# Nanobody variants against UPF0102 protein FHS65_002294

The starting design is a nanobody (VHH) that has no well-defined placement on its target, the UPF0102 protein FHS65_002294. The structures and binding effects described here may be plausible, but all are predictions and none has been measured.

Target sequence, which may be one domain of the protein: MTPTAPDRREGRTRKGRLAHHEGHAAEWTAAVWLMLKGYQILGFRLKTRHGELDILARRGSVLAAVEVKRRATRAAAIEALGPVQHGRLVRAAGAVRKARPGLKGLTLRLDLIALAPGRLPRHIRGLAAETDLDSRYRL

Starting design: EVQLVESGGGLVQPGRSLTLSCAASGFTVSDYNFGWYRQAPGKQRELVAAIGEAGTYYADSVKGRFTISRDNAKNSIYLQMNSLRPEDTALYYCAADDQDILKDYWGQGTQVTVSS

Folding the sequences together gives this model.
Amino acid sequence: MTPTAPDRREGRTRKGRLAHHEGHAAEWTAAVWLMLKGYQILGFRLKTRHGELDILARRGSVLAAVEVKRRATRAAAIEALGPVQHGRLVRAAGAVRKARPGLKGLTLRLDLIALAPGRLPRHIRGLAAETDLDSRYRL
Amino acid sequence: EVQLVESGGGLVQPGRSLTLSCAASGFTVSDYNFGWYRQAPGKQRELVAAIGEAGTYYADSVKGRFTISRDNAKNSIYLQMNSLRPEDTALYYCAADDQDILKDYWGQGTQVTVSS
């Protein structure tokens, strides 16, 4: 039947799946990388009054709020996480921990997974407000 | 010096099998996530399979046909490729992520060509 450009249900469905796969691919890649390390994925795109968390995961006593950034380079992805986003993520993850009794007592940690085409995921654990991400995680 | 060296590539007919090996030196394979990536001419490099402390991952295009494994005694990672198809033709790379020093390591690649 129809080629992708004009028509439609098959072409659009296939295009939609490809676009969805590509948009979902960044979060899926990050989640896979975490699960390979033994993290349990607690949720994706969790909405809070302080904003949305990309991935929430736990391993042992650590509750990791993981932001996923995809850019042309991993360095650019790391630089995309600014101080305003850091504060938002801390507050959002804290709200989820407070709202879920099973998470009480876990140590909150803010992480970044930086993705770039053709490169390994770069997982930066424990983003600190005073620690310059650029100086510590230069590629 | 950390090095990853791939071997086992070659020319094979469709439906045949190959085993790729990745010998690691300068670190212990049990401590890292490893990935097998492939790159066909004109395409971006893509993850084919990965192995970590807690499990394995396979791309949909190879699931059920490829198996990743590691042998800690030989400090090596393997990719068993069964039921090979022409679309599996690519340069295959072994790669590892060192999350503690934020550095990744890549081999030079081994060519797999599946052709009649």

Residues are numbered sequentially along each chain, not by an antibody scheme. Each variant carries one edit and is compared with the template, meaning the best design so far.

## 1. D97R

The D97R variant is predicted to associate with the target less readily than the starting design, which remains the template. The edit turns a short acidic side chain in CDR3 into a long basic one. Neither design has a reliable pose, so no particular contact explains the difference.

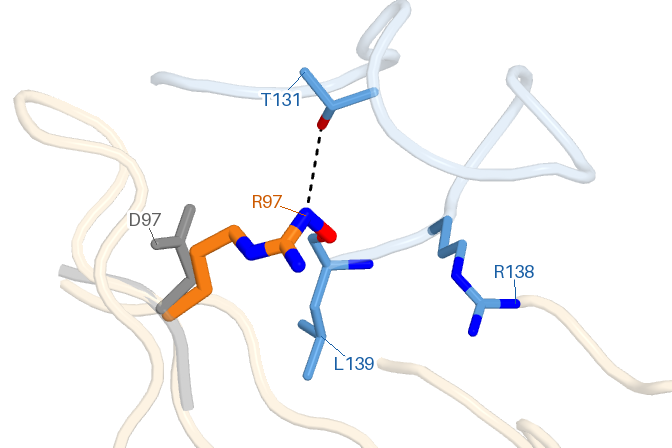
D97R near target Thr131, Arg138 and Leu139, with the old binder laid onto the new pose and the old side chain gray, the new one orange and target residues blue. Throughout, dashed lines are the polar contacts of just the one model drawn; the text follows the consensus of the predictions, so the two can differ.

## 2. A54I

The A54I variant engages the target less strongly in the model than the template does. Isoleucine adds a branched hydrophobic group to CDR2 in place of a methyl. The binder's placement stays uncertain, leaving the cause open, and Ala54 is kept.

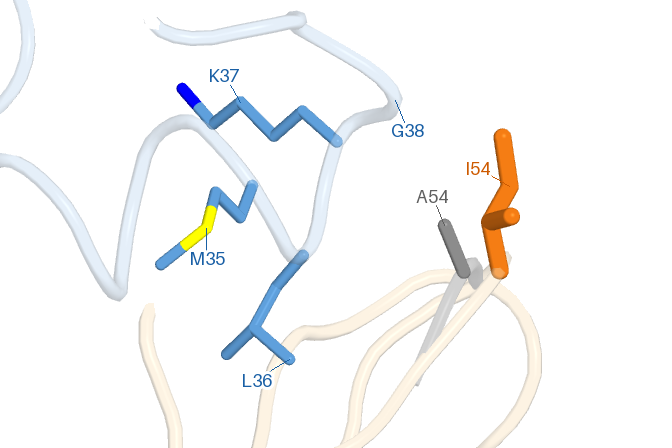
A54I with target Met35, Leu36, Lys37 and Gly38.

## 3. G52M

When G52M is modeled, the complex is destabilized. Glycine allows backbone shapes that other residues adopt poorly, so methionine may restrict CDR2 or crowd it. There is no dependable pose to check this against, and the edit is dropped.

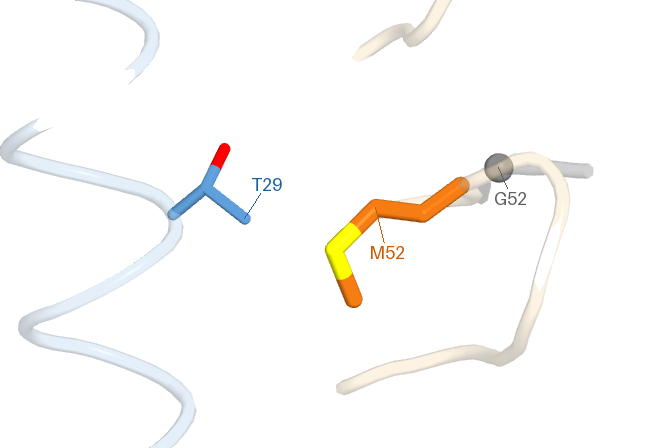
G52M near target Thr29, with the old binder laid onto the new pose.

## 4. D104S

D104S is expected to make the nanobody a looser binder than the template. Serine keeps this CDR3 position polar but removes its negative charge. Together with D97R, this suggests that acidic residues in the loop are useful, although no contacts can be assigned. Asp104 stays.

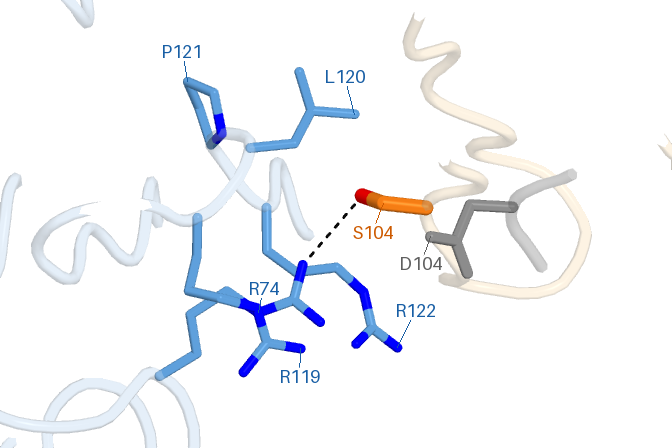
D104S with target Arg74, Arg119, Leu120, Pro121 and Arg122.

## 5. G52F

The G52F variant is predicted to associate less readily than the template and is set aside. Its pose is also unresolved. A flexible side chain and an aromatic one have now both ranked below glycine, which may mean that this part of CDR2 has little room for bulk.

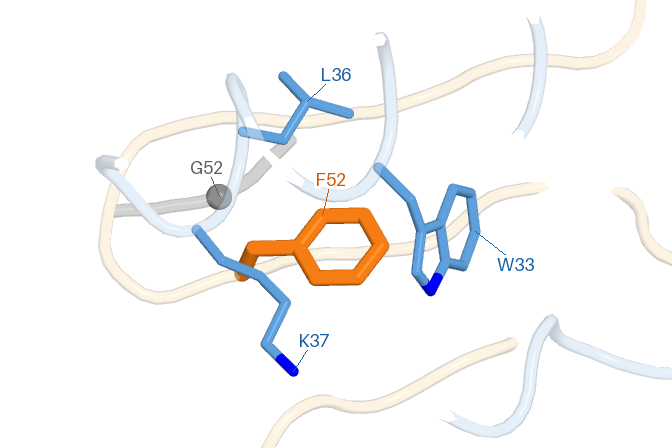
G52F with target Trp33, Leu36 and Lys37.

## 6. Y57A

The Y57A variant is computed to engage the target more strongly than the template does, and it becomes the new template. The binder now takes a defined pose, in which Ala57 of CDR2 only grazes target Val32 and Leu36.

Such light contact suggests that the benefit comes from removing the tyrosine ring, which may have kept the binder from settling against the target helix. This is an inference, since Tyr57 has no reliable contacts for comparison.

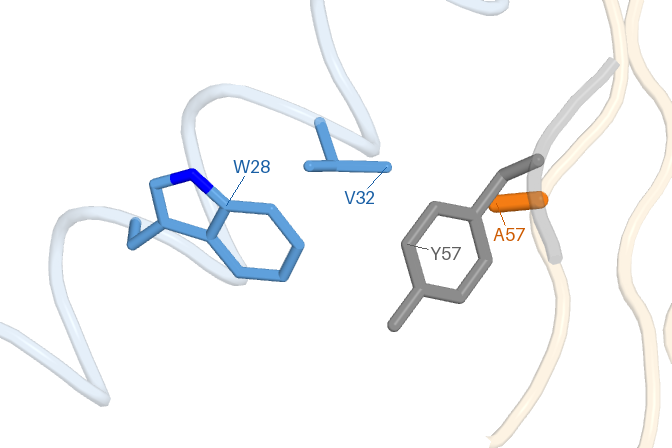
Y57A with target Trp28 and Val32.

## 7. K103E

Modeling K103E gives a greatly destabilized complex. In the template, Lys103 of CDR3 makes only marginal contact with target Arg122. Glutamate might seem a natural partner for that arginine, yet the variant loses its defined pose. The lysine's sparse contact does not explain so large an effect, and the edit is dropped.

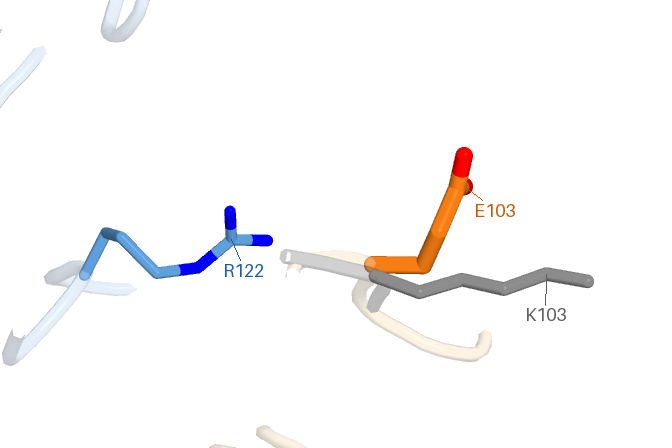
K103E beside target Arg122, with the variant laid onto the earlier design's pose.

## 8. K103Y

K103Y is predicted to make the nanobody a much looser binder than the template. The faint contact with target Arg122 again gives way to an uncertain placement. Tyrosine is neutral, so added negative charge cannot account for both results at this position. Lys103 may instead support the shape of CDR3, and it is retained.

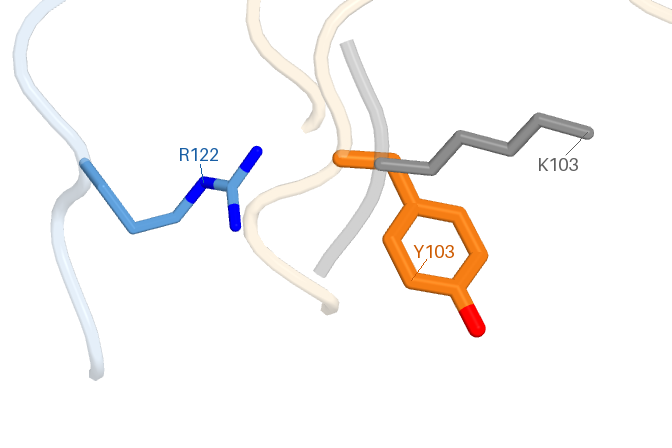
K103Y beside target Arg122, with the variant laid onto the earlier design's pose.

## 9. E53P

The E53P variant is predicted to associate far more readily than the template and replaces it, carrying Y57A along. Glu53 in CDR2 forms a salt bridge with target Arg59 and a backbone-to-backbone hydrogen bond with target Leu36. Proline gives up both and just brushes target Leu36 and Lys37.

The gains appear elsewhere: binder Asn33 now rests against target Leu36, and binder Leu102 against target Ile124. Proline restricts the backbone, so it plausibly holds CDR2 in a shape that seats the other loops better.

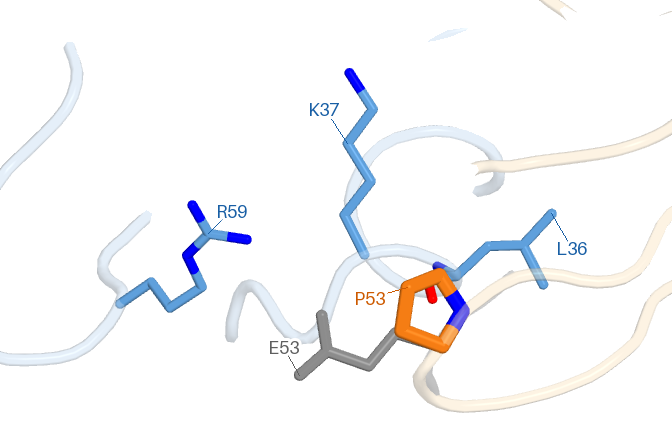
E53P with target Leu36, Lys37 and Arg59.

## 10. N33D

The N33D variant engages the target far less strongly in the model than the template does. Binder Asn33, in CDR1, hydrogen-bonds to the backbone of target Trp33 and lies against target Trp33, Leu36 and Lys37. Aspartate loses the hydrogen bond and the Leu36 contact. Framework Tyr37 of the binder also loses its packing against target Gly118 and Arg119 and its bond to the Arg119 backbone.

The two side chains are nearly the same size, but only the amide can donate a hydrogen bond to a backbone carbonyl. Losing that anchor may shift the binder, and Asn33 is kept.

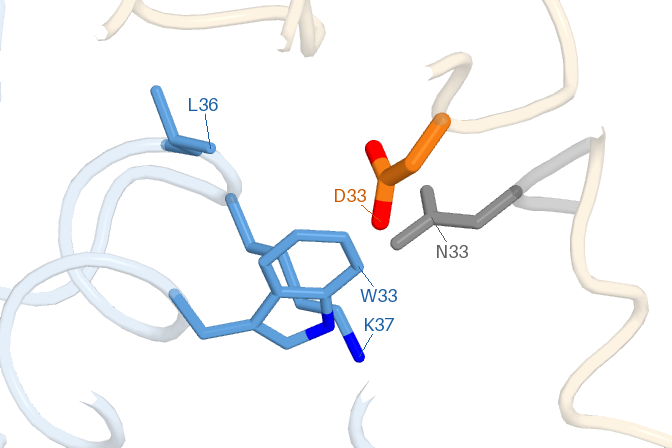
N33D with target Trp33, Leu36 and Lys37.

## 11. G35Y

When G35Y is modeled, the complex is severely destabilized. Gly35 in CDR1 has no persistent contact with the target, and with tyrosine there the binder has no settled pose. The large ring may obstruct the binding face or disturb neighboring binder residues. The template is unchanged.

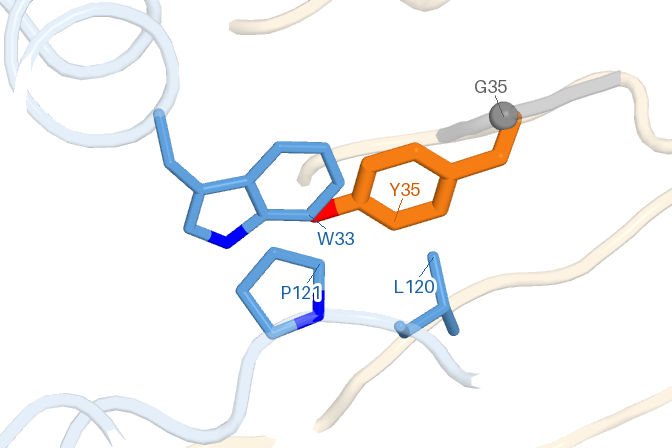
G35Y near target Trp33, Leu120 and Pro121, with the variant laid onto the earlier design's pose.

## 12. Q99D

Q99D is expected to make the nanobody a tighter binder, and it joins Y57A and E53P in the template. Gln99 in CDR3 hydrogen-bonds to target Lys37 and His123 and leans on target Arg125. Aspartate forms salt bridges with both basic residues, keeps the bond to His123 and also packs against it.

Nearby, binder Asp97 trades its salt bridge with target Arg122 for one with target Lys37, and gains a hydrogen bond and packing with target Trp33. A carboxylate appears to suit this positive patch better than a neutral amide does.

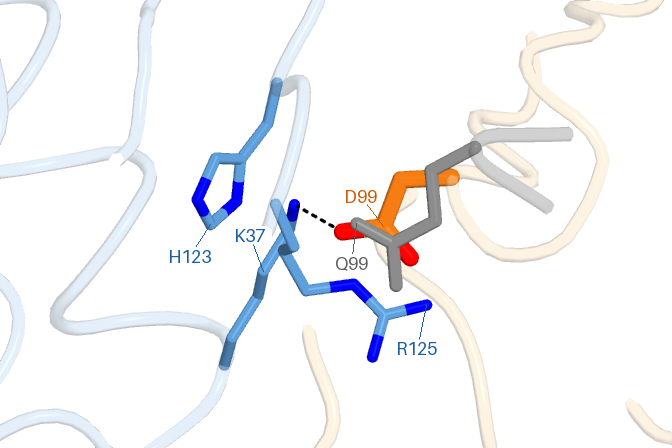
Q99D with target Lys37, His123 and Arg125.

## 13. A54F

The A54F variant is predicted to associate about as readily as the template, so Ala54 stays. Both residues make the same main-chain hydrogen bond from CDR2 to target Leu36. The phenyl ring adds packing against target Leu36, Lys37 and Gly38, while binder Asp97 loses its hydrogen bond to target Trp33. These changes may offset each other. As with A54I in the starting design, extra hydrophobic bulk brings no advantage.

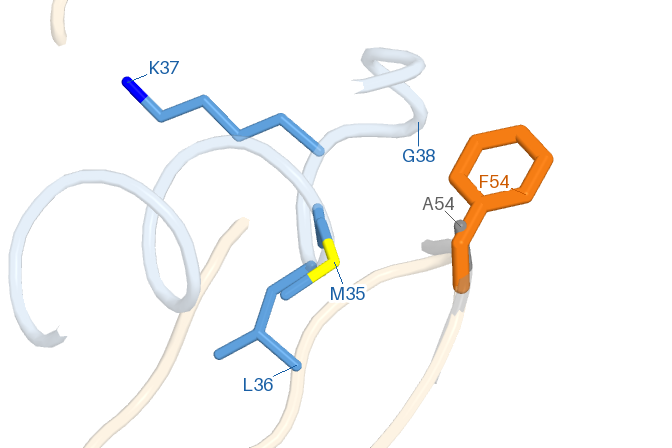
A54F with target Met35, Leu36, Lys37 and Gly38.

## 14. D97R

Made on the current template, the D97R variant is computed to engage the target far less strongly, and it is discarded. Asp97 in CDR3 packs against and hydrogen-bonds to target Trp33 and pairs with target Lys37, whereas the arginine variant cannot be placed reliably. A longer, positive side chain is probably repelled by this basic surface and may also crowd it. The direction agrees with variant 1.

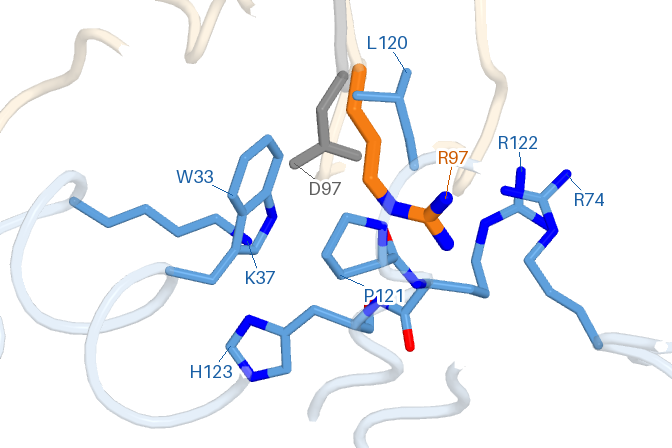
D97R among target Trp33, Lys37, Arg74, Leu120, Pro121, Arg122 and His123, with the variant laid onto the earlier design's pose.

## 15. A50F

With A50F, the modeled complex is strongly destabilized. Ala50 in CDR2 sits at the edge of contact with target Met1, Trp33 and Leu36. Phenylalanine packs against target Trp33, Leu36 and Lys37, but the binder adopts a different pose. The ring probably does not fit the original arrangement, so its contacts come at the expense of the wider interface. Ala50 is retained.

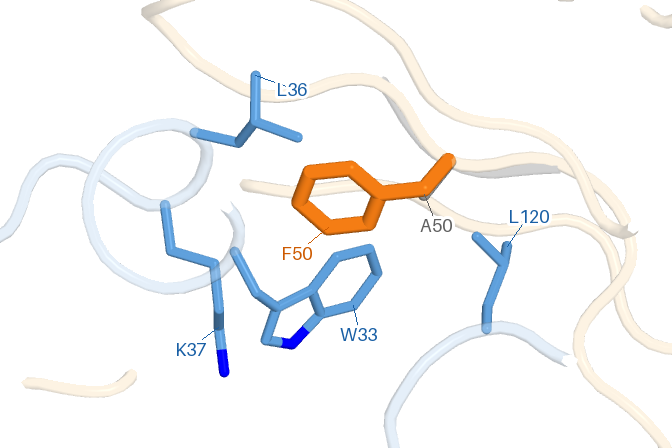
A50F near target Trp33, Leu36, Lys37 and Leu120, with the old binder laid onto the new pose.

## 16. D100F

D100F is predicted to leave binding about the same, neither tighter nor looser. Asp100 in CDR3 forms a salt bridge with target Arg125, and phenylalanine lies against the same residue. Aromatic rings can interact favorably with arginine's flat, charged head, so one kind of contact may stand in for the other. The template keeps Asp100.

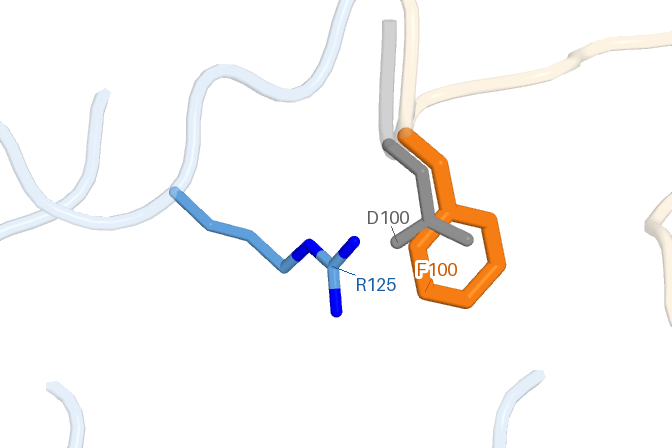
D100F with target Arg125.

## 17. P53A

The P53A variant is predicted to associate far less readily than the template and is not kept. Pro53 touches target Leu36 and Lys37 only lightly, while alanine restores the backbone hydrogen bond to Leu36 seen with glutamate. Binder Asp97 regains its salt bridge with target Arg122 and loses its hydrogen bond to target Trp33.

Glutamate and alanine both rank well below proline. Its advantage therefore seems to lie in shaping CDR2, beyond simply removing a charge or shortening a side chain.

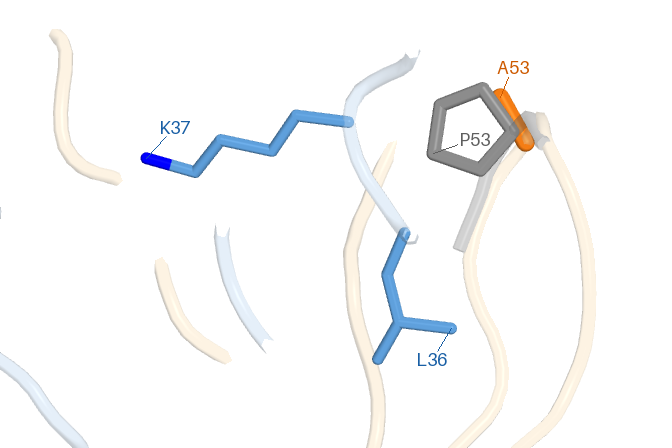
P53A with target Leu36 and Lys37.

## The best design

Variant 12, which combines Y57A, E53P and Q99D, ranks highest. It is predicted to bind far better than the starting design, with a confidently modeled interface.

Final sequence: EVQLVESGGGLVQPGRSLTLSCAASGFTVSDYNFGWYRQAPGKQRELVAAIGPAGTAYADSVKGRFTISRDNAKNSIYLQMNSLRPEDTALYYCAADDDDILKDYWGQGTQVTVSS

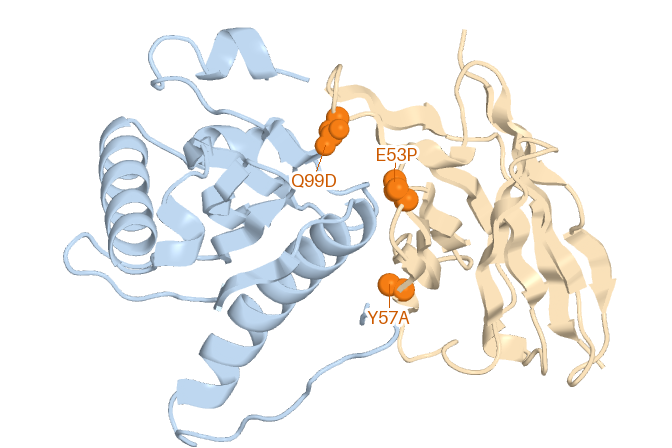
The whole final complex, with the target pale blue, the binder pale orange and the side chains that differ from the start as orange spheres.

## What this target wants from a binder

The predictions favor acidic CDR3 side chains facing the target's basic residues. Binder Asp97 pairs with target Lys37, Asp99 with target Lys37 and Arg125, and Asp104 with target Arg74 and Arg122. Binder position 100 is more tolerant, accepting aspartate or phenylalanine against target Arg125.

Hydrophobic packing accompanies these charges. Binder Tyr37, Ala95 and Trp106 gather around target Leu120, binder Leu102 lies against target Arg122, Ile124 and Tyr137, and binder Leu47 meets target Met1. Framework Tyr37 and Arg45 of the binder also hydrogen-bond to the backbone of the target loop from Gly118 to Leu120. No variant tests these binder positions.

Along the target helix bearing Trp33, Leu36 and Lys37, the models prefer compact binder residues: asparagine as a hydrogen-bond donor at 33, proline at 53, alanine at 50 and 57, and glycine at 35 and 52. Alanine suffices at 54, which bonds to target Leu36 through its backbone.

The predictions disfavor bulk at binder positions 35, 50, 52 and 57, arginine at 97, serine at 104 and loss of Pro53. Negative charge also has to be well placed: despite the basic target surface, aspartate at 33 and glutamate at 103 both rank far lower, and binder Lys103 is best retained even though it makes little contact.